The starting design is a 68-residue minibinder that lays two helices against a mostly helical surface of its target, the large terminal subunit of a phenylpropionate dioxygenase-like ring-hydroxylating dioxygenase from Nocardioides.

Target sequence, possibly a single domain: MAEEANMGVSTLHQWFAGQQNMLPHAAAGFAGIFWEQIAQRVNARGWAGYLPTTHDEVFFLRAWLGFEELARSNDEVGETVRDLWHDVRFWLRCSIGRDLTVYESGGLVILLRGLWESLCSADPIQPELAQSLWAAAYSALREDQDSSQAAA

Starting binder: MREELRERVEFLEEVLDLLAAFIDFAEDFIRSVKDEVSRERLRKNKERLEEAYDAVYEEYEEVKEKLD

Structure prediction before any mutation:
């Protein structure tokens, strides 16, 4: 991992863990920018846009994962994180183009979180493999839709 | 005592630098977004980061004043 990227995330994490006069305010602001960045990528690249492809995008994803850690011990940050994931679940359903069962939706969330964590880890997944796994999930859910219609 | 204050100032400078980087990114991002509804949402979120920056800056000035 690049030392500079780790230093930025570590500083942010220390600030939020230490004290927080404006912590929920900053968390909400960052979450909104991070969310809009994903929305713009999805608009431009579709399903592939949920994954980062640039150093800056990975940097912002790392910062977001720091907020997710903080959310485990901070209720106001937790509310922001939950609100984001409600929006992401909605967008995933919209991207597929049909209602998803709770199992399908939960599986996509687990896969996306896992890919995000791996892309930011000390031994990251290869970006091409992450994209292939993510694309395979899309194909599988679209294929199931087609099979269900045919069976009718 | 005085060394602890110096360490606090250095830490607050790092926080300010990070928030400034997020704000600078948001400014560039806003310029690149074509949809006005999205631009307005981004402006509101940048404003939240600016308010957090201002709060940290106030603490930074207070601690720095104690050093001279």

Every structure and outcome here is computed, so treat each as a plausible estimate rather than a measurement.

On binder helix 1, F11 and V15 meet target W15, F22 rests against target F30, F59 and F60, and F29 lies across target E36, Q37 and Q40. On helix 2, S38 and R41 engage target E36, while N45, R48 and L49 cover the stretch around target G29. This design is the current lead to begin with, and all swaps are in the binder.

## Mutant 1

Q: What happens with V15F, F22K, F29M and A52Y?

A: The mutant is predicted to bind far worse and cannot be placed reliably. F22K would put a charge among target F30, F59 and F60, a likely penalty, although the other swaps may contribute.

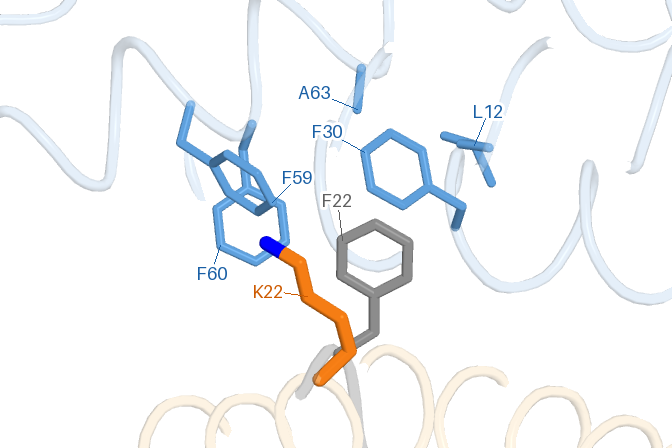
F22K overlaid on the earlier pose near target F30, F59 and F60, with the old side chain gray, the new orange and target residues blue. In every panel, a dashed line is a polar contact in that particular model; the discussion ignores those that don't recur across predictions.

## Mutant 2

Q: How do F11L, A26Q and R48Y fare?

A: They are disfavored by the calculation. In the lead, F11 touches target Q14 and W15, A26 grazes target I33, and R48 lies along target H25, A28 and G29. The mutant's position is too uncertain to reveal a cause.

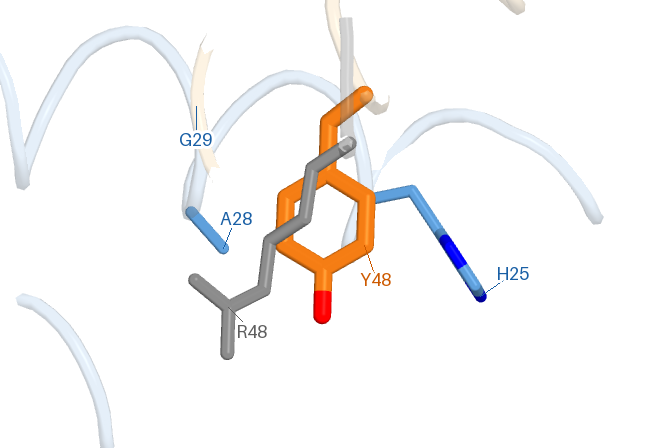
R48Y beside target H25, A28 and G29.

## Mutant 3

Q: What about F29H, R41K and E51V?

A: This is a poorer predicted binder, with no dependable pose. Valine cannot make E51's hydrogen bond to target H25, lysine may alter R41's salt bridge to target E36, and histidine makes position 29 more polar. Any of these could matter.

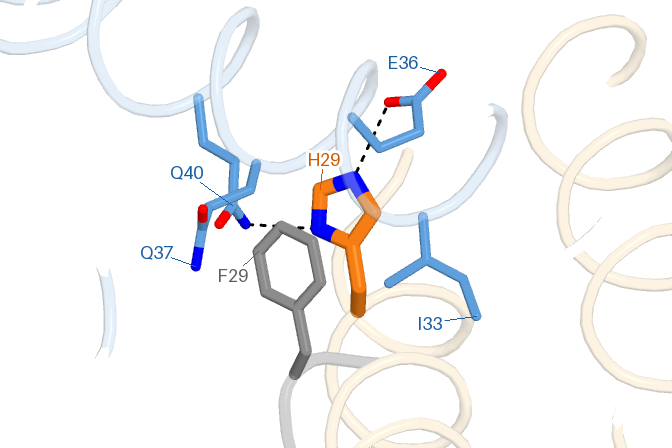
F29H near target E36, Q37 and Q40.

## Mutant 4

Q: What follows from V15A, N45D, R48Q and A52I?

A: The result is inferior by the score, and its placement is unresolved. Alanine offers target W15 less surface than valine, while aspartate would bring a charge against target G29, G32 and I33. Both are plausible costs.

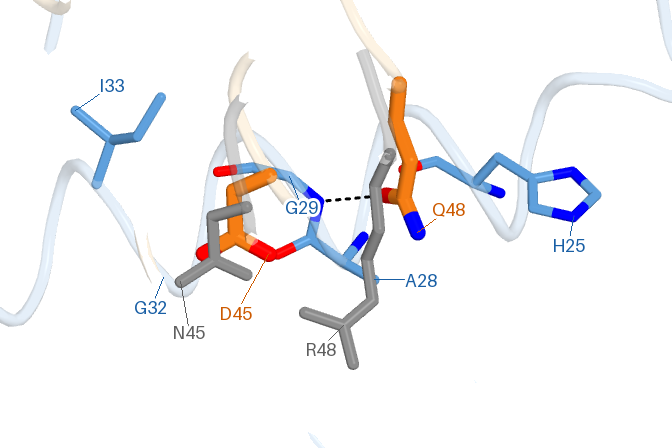
N45D and R48Q with target H25, G29, G32 and I33.

## Mutant 5

Q: How does the design respond to F22I, F25W, F29Q and N45F?

A: These swaps are predicted to impair binding severely. Three interface phenylalanines on helix 1 change at once, and a bulky ring may crowd target G29 and G32. No trustworthy pose emerges to separate these effects.

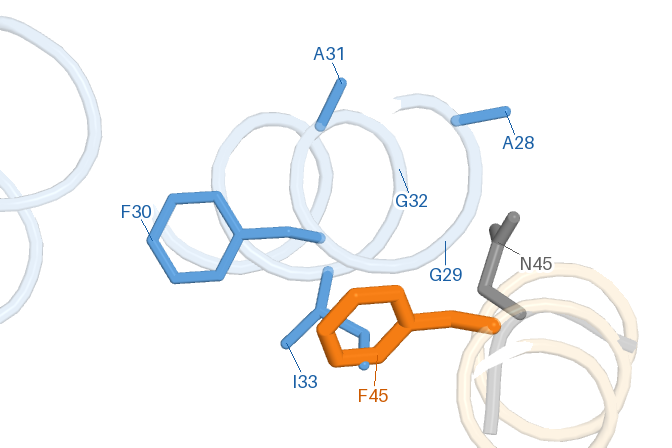
N45F superimposed on the earlier pose, beside target G29, G32 and I33.

## Mutant 6

Q: What is the effect of E14R, L42M, K46R and L49P?

A: The calculation strongly disfavors them and settles on no clear arrangement. The lead's L49 contacts target G29, F30 and I33 from within helix 2. Proline lacks the backbone hydrogen a helix needs, so it probably disturbs both helix and contact.

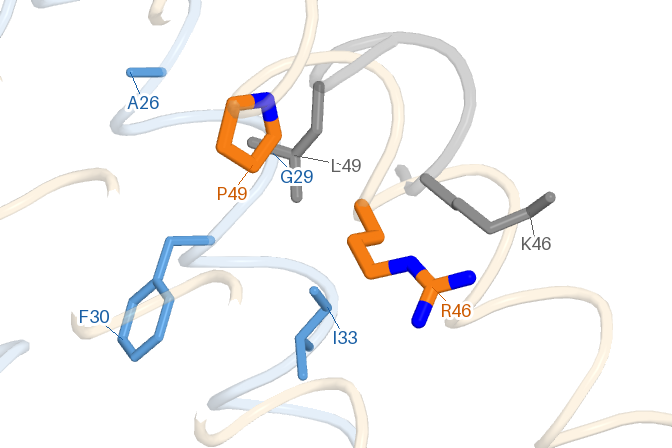
L49P and K46R near target G29, F30 and I33.

## Mutant 7

Q: Where do F11A, V15K and F29M leave the design?

A: It is predicted to bind worse, in an uncertain orientation. F11 and V15 both give target W15 a nonpolar neighbor, and shrinking one while charging the other may spoil that patch. The starting design remains the current lead.

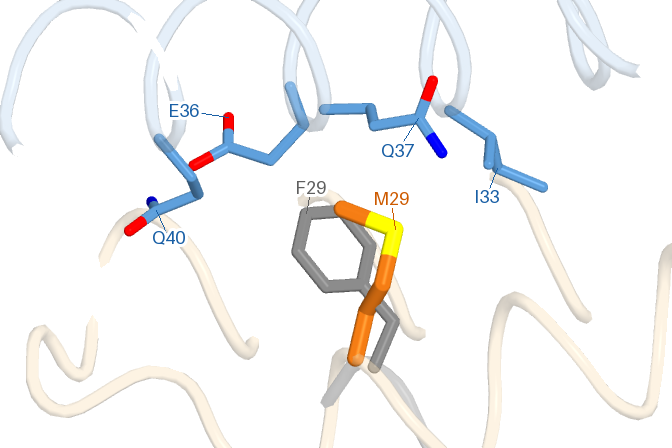
F29M alongside target E36, Q37 and Q40.

## Mutant 8

Q: What happens with V15I, F25E and S38R?

A: The mutant is predicted to bind far better and becomes the current lead, carrying all three swaps forward. Where V15 touches only target W15, the larger I15 also reaches target T11 and L12. R38 turns serine's hydrogen bond with target E36 into a salt bridge.

E25 is harder to explain: it keeps contact with target F60 but leaves target I33 and sits near the like charge of target D56. The other two swaps may outweigh it, though none is tested alone.

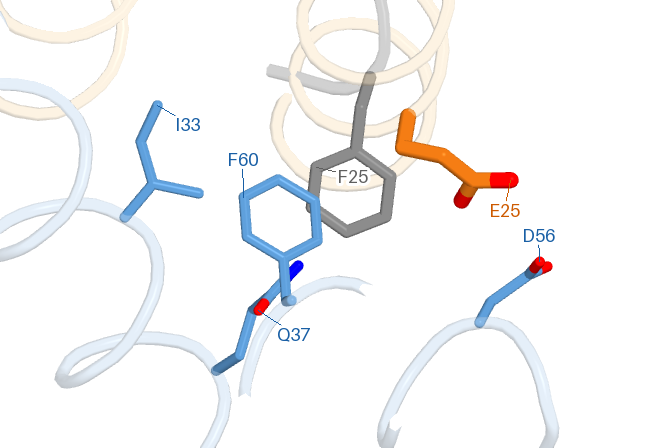
F25E among target I33, Q37, D56 and F60.

## Mutant 9

Q: How do F11L, F22L, E25I and L42M compare with this lead?

A: They are inferior by the score. I25 removes the like-charge pairing with target D56, and M42 adds target G32. However, L11 loses its hold, and binder positions 15, 19 and 22 all lose target L12. Thinner hydrophobic packing is a reasonable suspect.

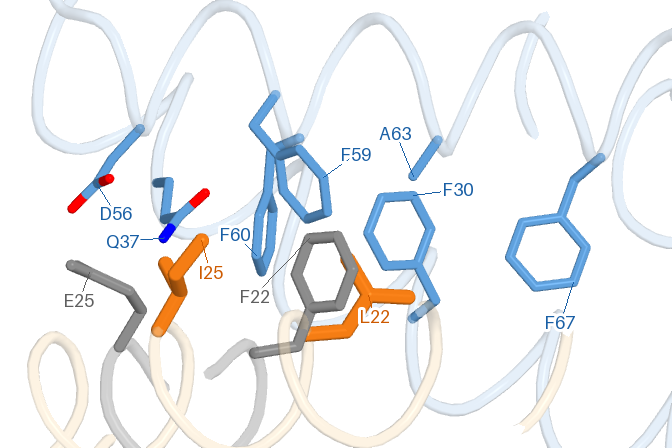
F22L and E25I near target F30, D56, F59 and F60.

## Mutant 10

Q: What comes of F11L, N45F and E51R?

A: They yield a much poorer predicted binder. L11 gives up target Q14 and F45 gives up target I33, while R51 preserves the hydrogen bond to target H25. These modest changes hardly explain the drop, though a ring may fit badly so near the backbone of target G29 and G32.

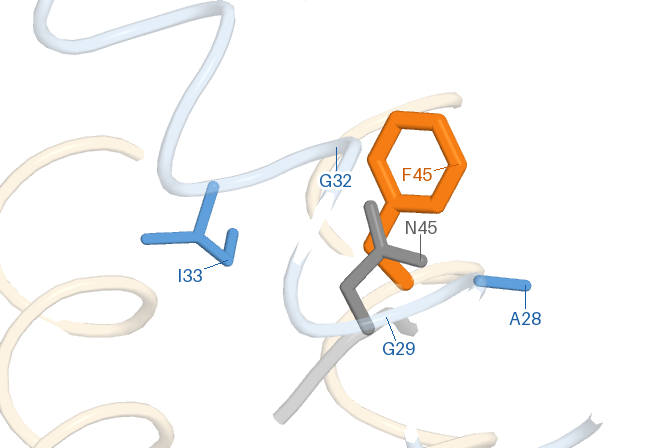
N45F facing target A28, G29, G32 and I33.

## Mutant 11

Q: How do L12V, L18I, F22L and R38I fare?

A: This set is heavily disfavored by the calculation. V12 meets target W15, but I18 abandons leucine's contacts with target A5, G8, V9 and F59, suggesting that branching matters even at equal size. L22 again misses target L12, and I38 touches target E36 without a salt bridge.

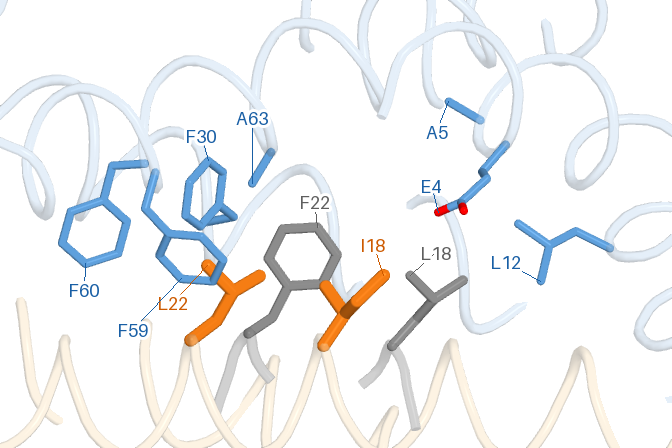
F22L and L18I with target A5, L12, F30 and F59.

## Mutant 12

Q: What about A21K, S32K and R38H?

A: Binding is predicted to be much worse. K21 trades alanine's contact with target F59 for a brush with target D56, and K32 drops serine's hydrogen bond to target Q40. H38, shorter than arginine and usually neutral, loses the salt bridge to target E36. The losses probably add up.

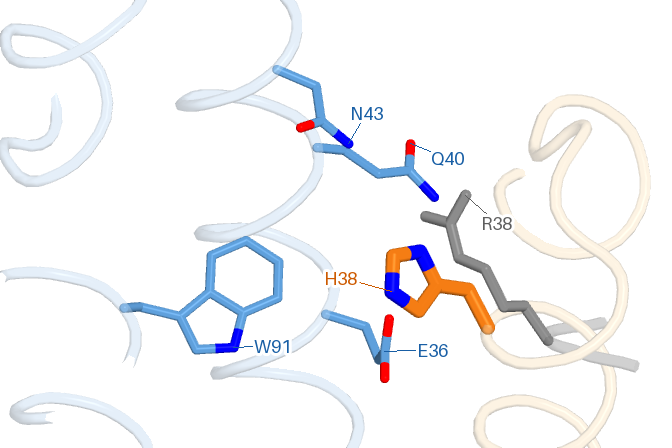
R38H near target E36, Q40, N43 and W91.

## Mutant 13

Q: What follows from F11Y, L19Y, R38S and R48N?

A: The mutant is far inferior by the score, and the binder shifts. Y11 hydrogen-bonds to the backbone of target W15 and G18, while position 19 moves from target L12 and F30 to target F16 and A26. S38 has a hydrogen bond to target E36 in place of the salt bridge, and N48 retains only target H25. The new bonds apparently fail to repay the rearrangement.

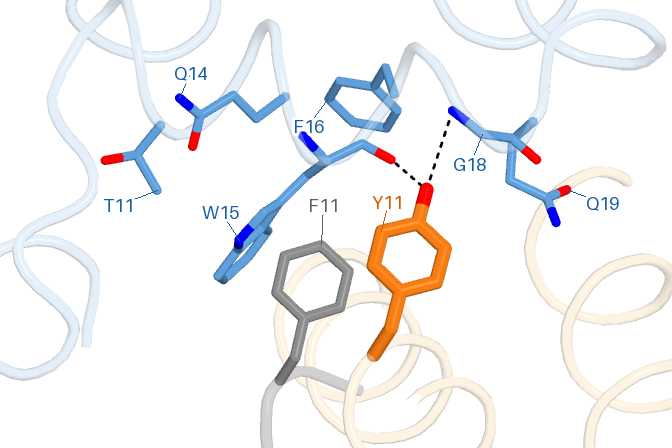
F11Y beside target Q14, W15 and G18.

## Mutant 14

Q: What is the effect of L12A, D17L, F29W and R48M?

A: They are predicted to impair binding greatly, leaving the pose in doubt. The lead's L12 and D17 contribute little direct contact, so suspicion falls on the larger ring facing target E36, Q37 and Q40, or on methionine near target H25.

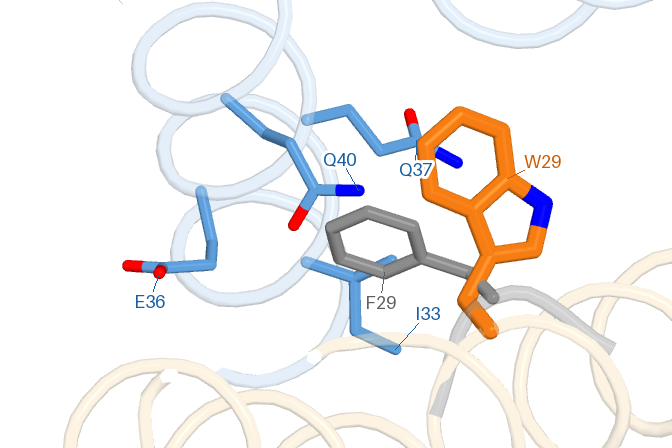
F29W laid over the earlier pose, near target E36, Q37 and Q40.

## Mutant 15

Q: How does the design respond to L42V, L49N and A52G?

A: It becomes a far poorer predicted binder with no reliable placement. Helix 2 sheds nonpolar surface that faces target I33 from positions 42 and 49, and target F16 and M22 from position 52. Glycine may also loosen the helix.

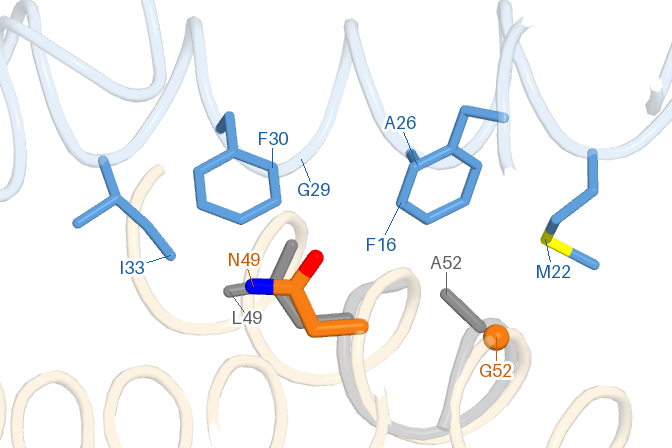
L49N and A52G mapped onto the earlier pose, with target F16, M22, F30 and I33.

## Mutant 16

Q: What comes of F11T, N45A, R48H and E51K?

A: The calculation favors this mutant, which becomes the current lead. A45 loses target I33 but stays against target G29 and G32, where a small, helix-friendly residue plausibly fits well. H48 gains a hydrogen bond to target H25 as position 51 loses one, and binder E25 now hydrogen-bonds to target Q37. Binder T11 merely grazes target T11, so the old ring's contacts appear dispensable here. No single swap can claim the gain.

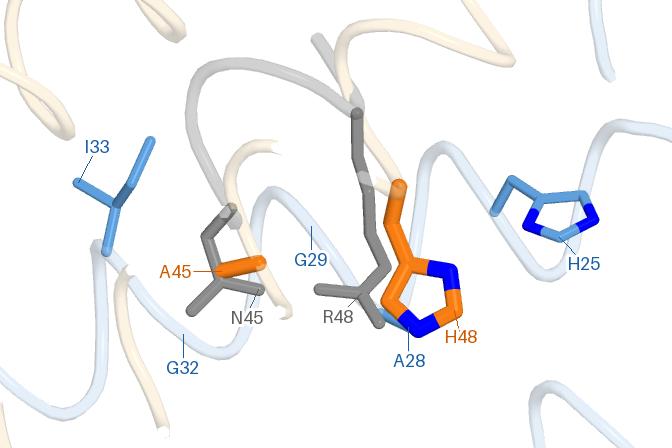
N45A and R48H beside target H25, A28, G29 and G32.

## The resulting design

Mutant 16 is the best overall and is predicted to bind far better than the start, with a confidently modelled interface. It carries F11T, V15I, F25E, S38R, N45A, R48H and E51K.

Final binder: MREELRERVETLEEILDLLAAFIDEAEDFIRSVKDEVRRERLRKAKEHLEKAYDAVYEEYEEVKEKLD

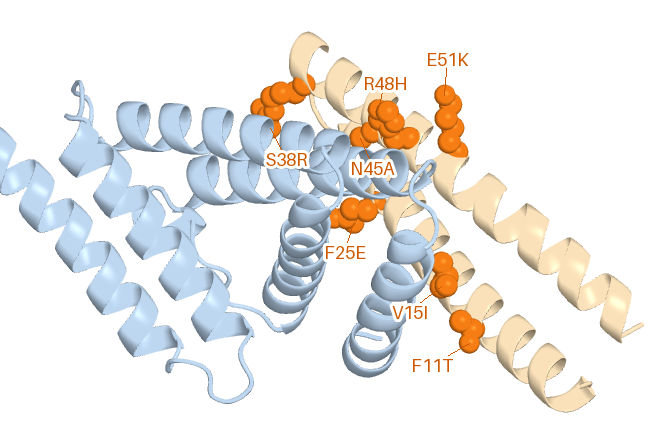
The final complex, with the target pale blue, the binder pale orange and side chains changed from the start as orange spheres.

## What this target wants

Because the swaps come in groups, these preferences are inferences. On helix 1, the predictions favor a well-fitted hydrophobic ridge: I15 against target L12 and W15, L18 against target G8 and V9, F22 among target F30, F59 and F60, and F29 across target E36, Q37 and Q40. Positions 11 and 25 can be polar.

On helix 2, they favor arginine at 38 to pair with target E36, a small residue at 45 over the target's glycines, and a hydrogen-bond partner for target H25, such as H48. Binder L42, L49 and A52 supply the nonpolar support.

The disfavored combinations suggest avoiding lysine at 15 or 22, replacements for F22, F29 or R38, a bulky ring or negative charge at 45, and proline or glycine on the contact face of helix 2.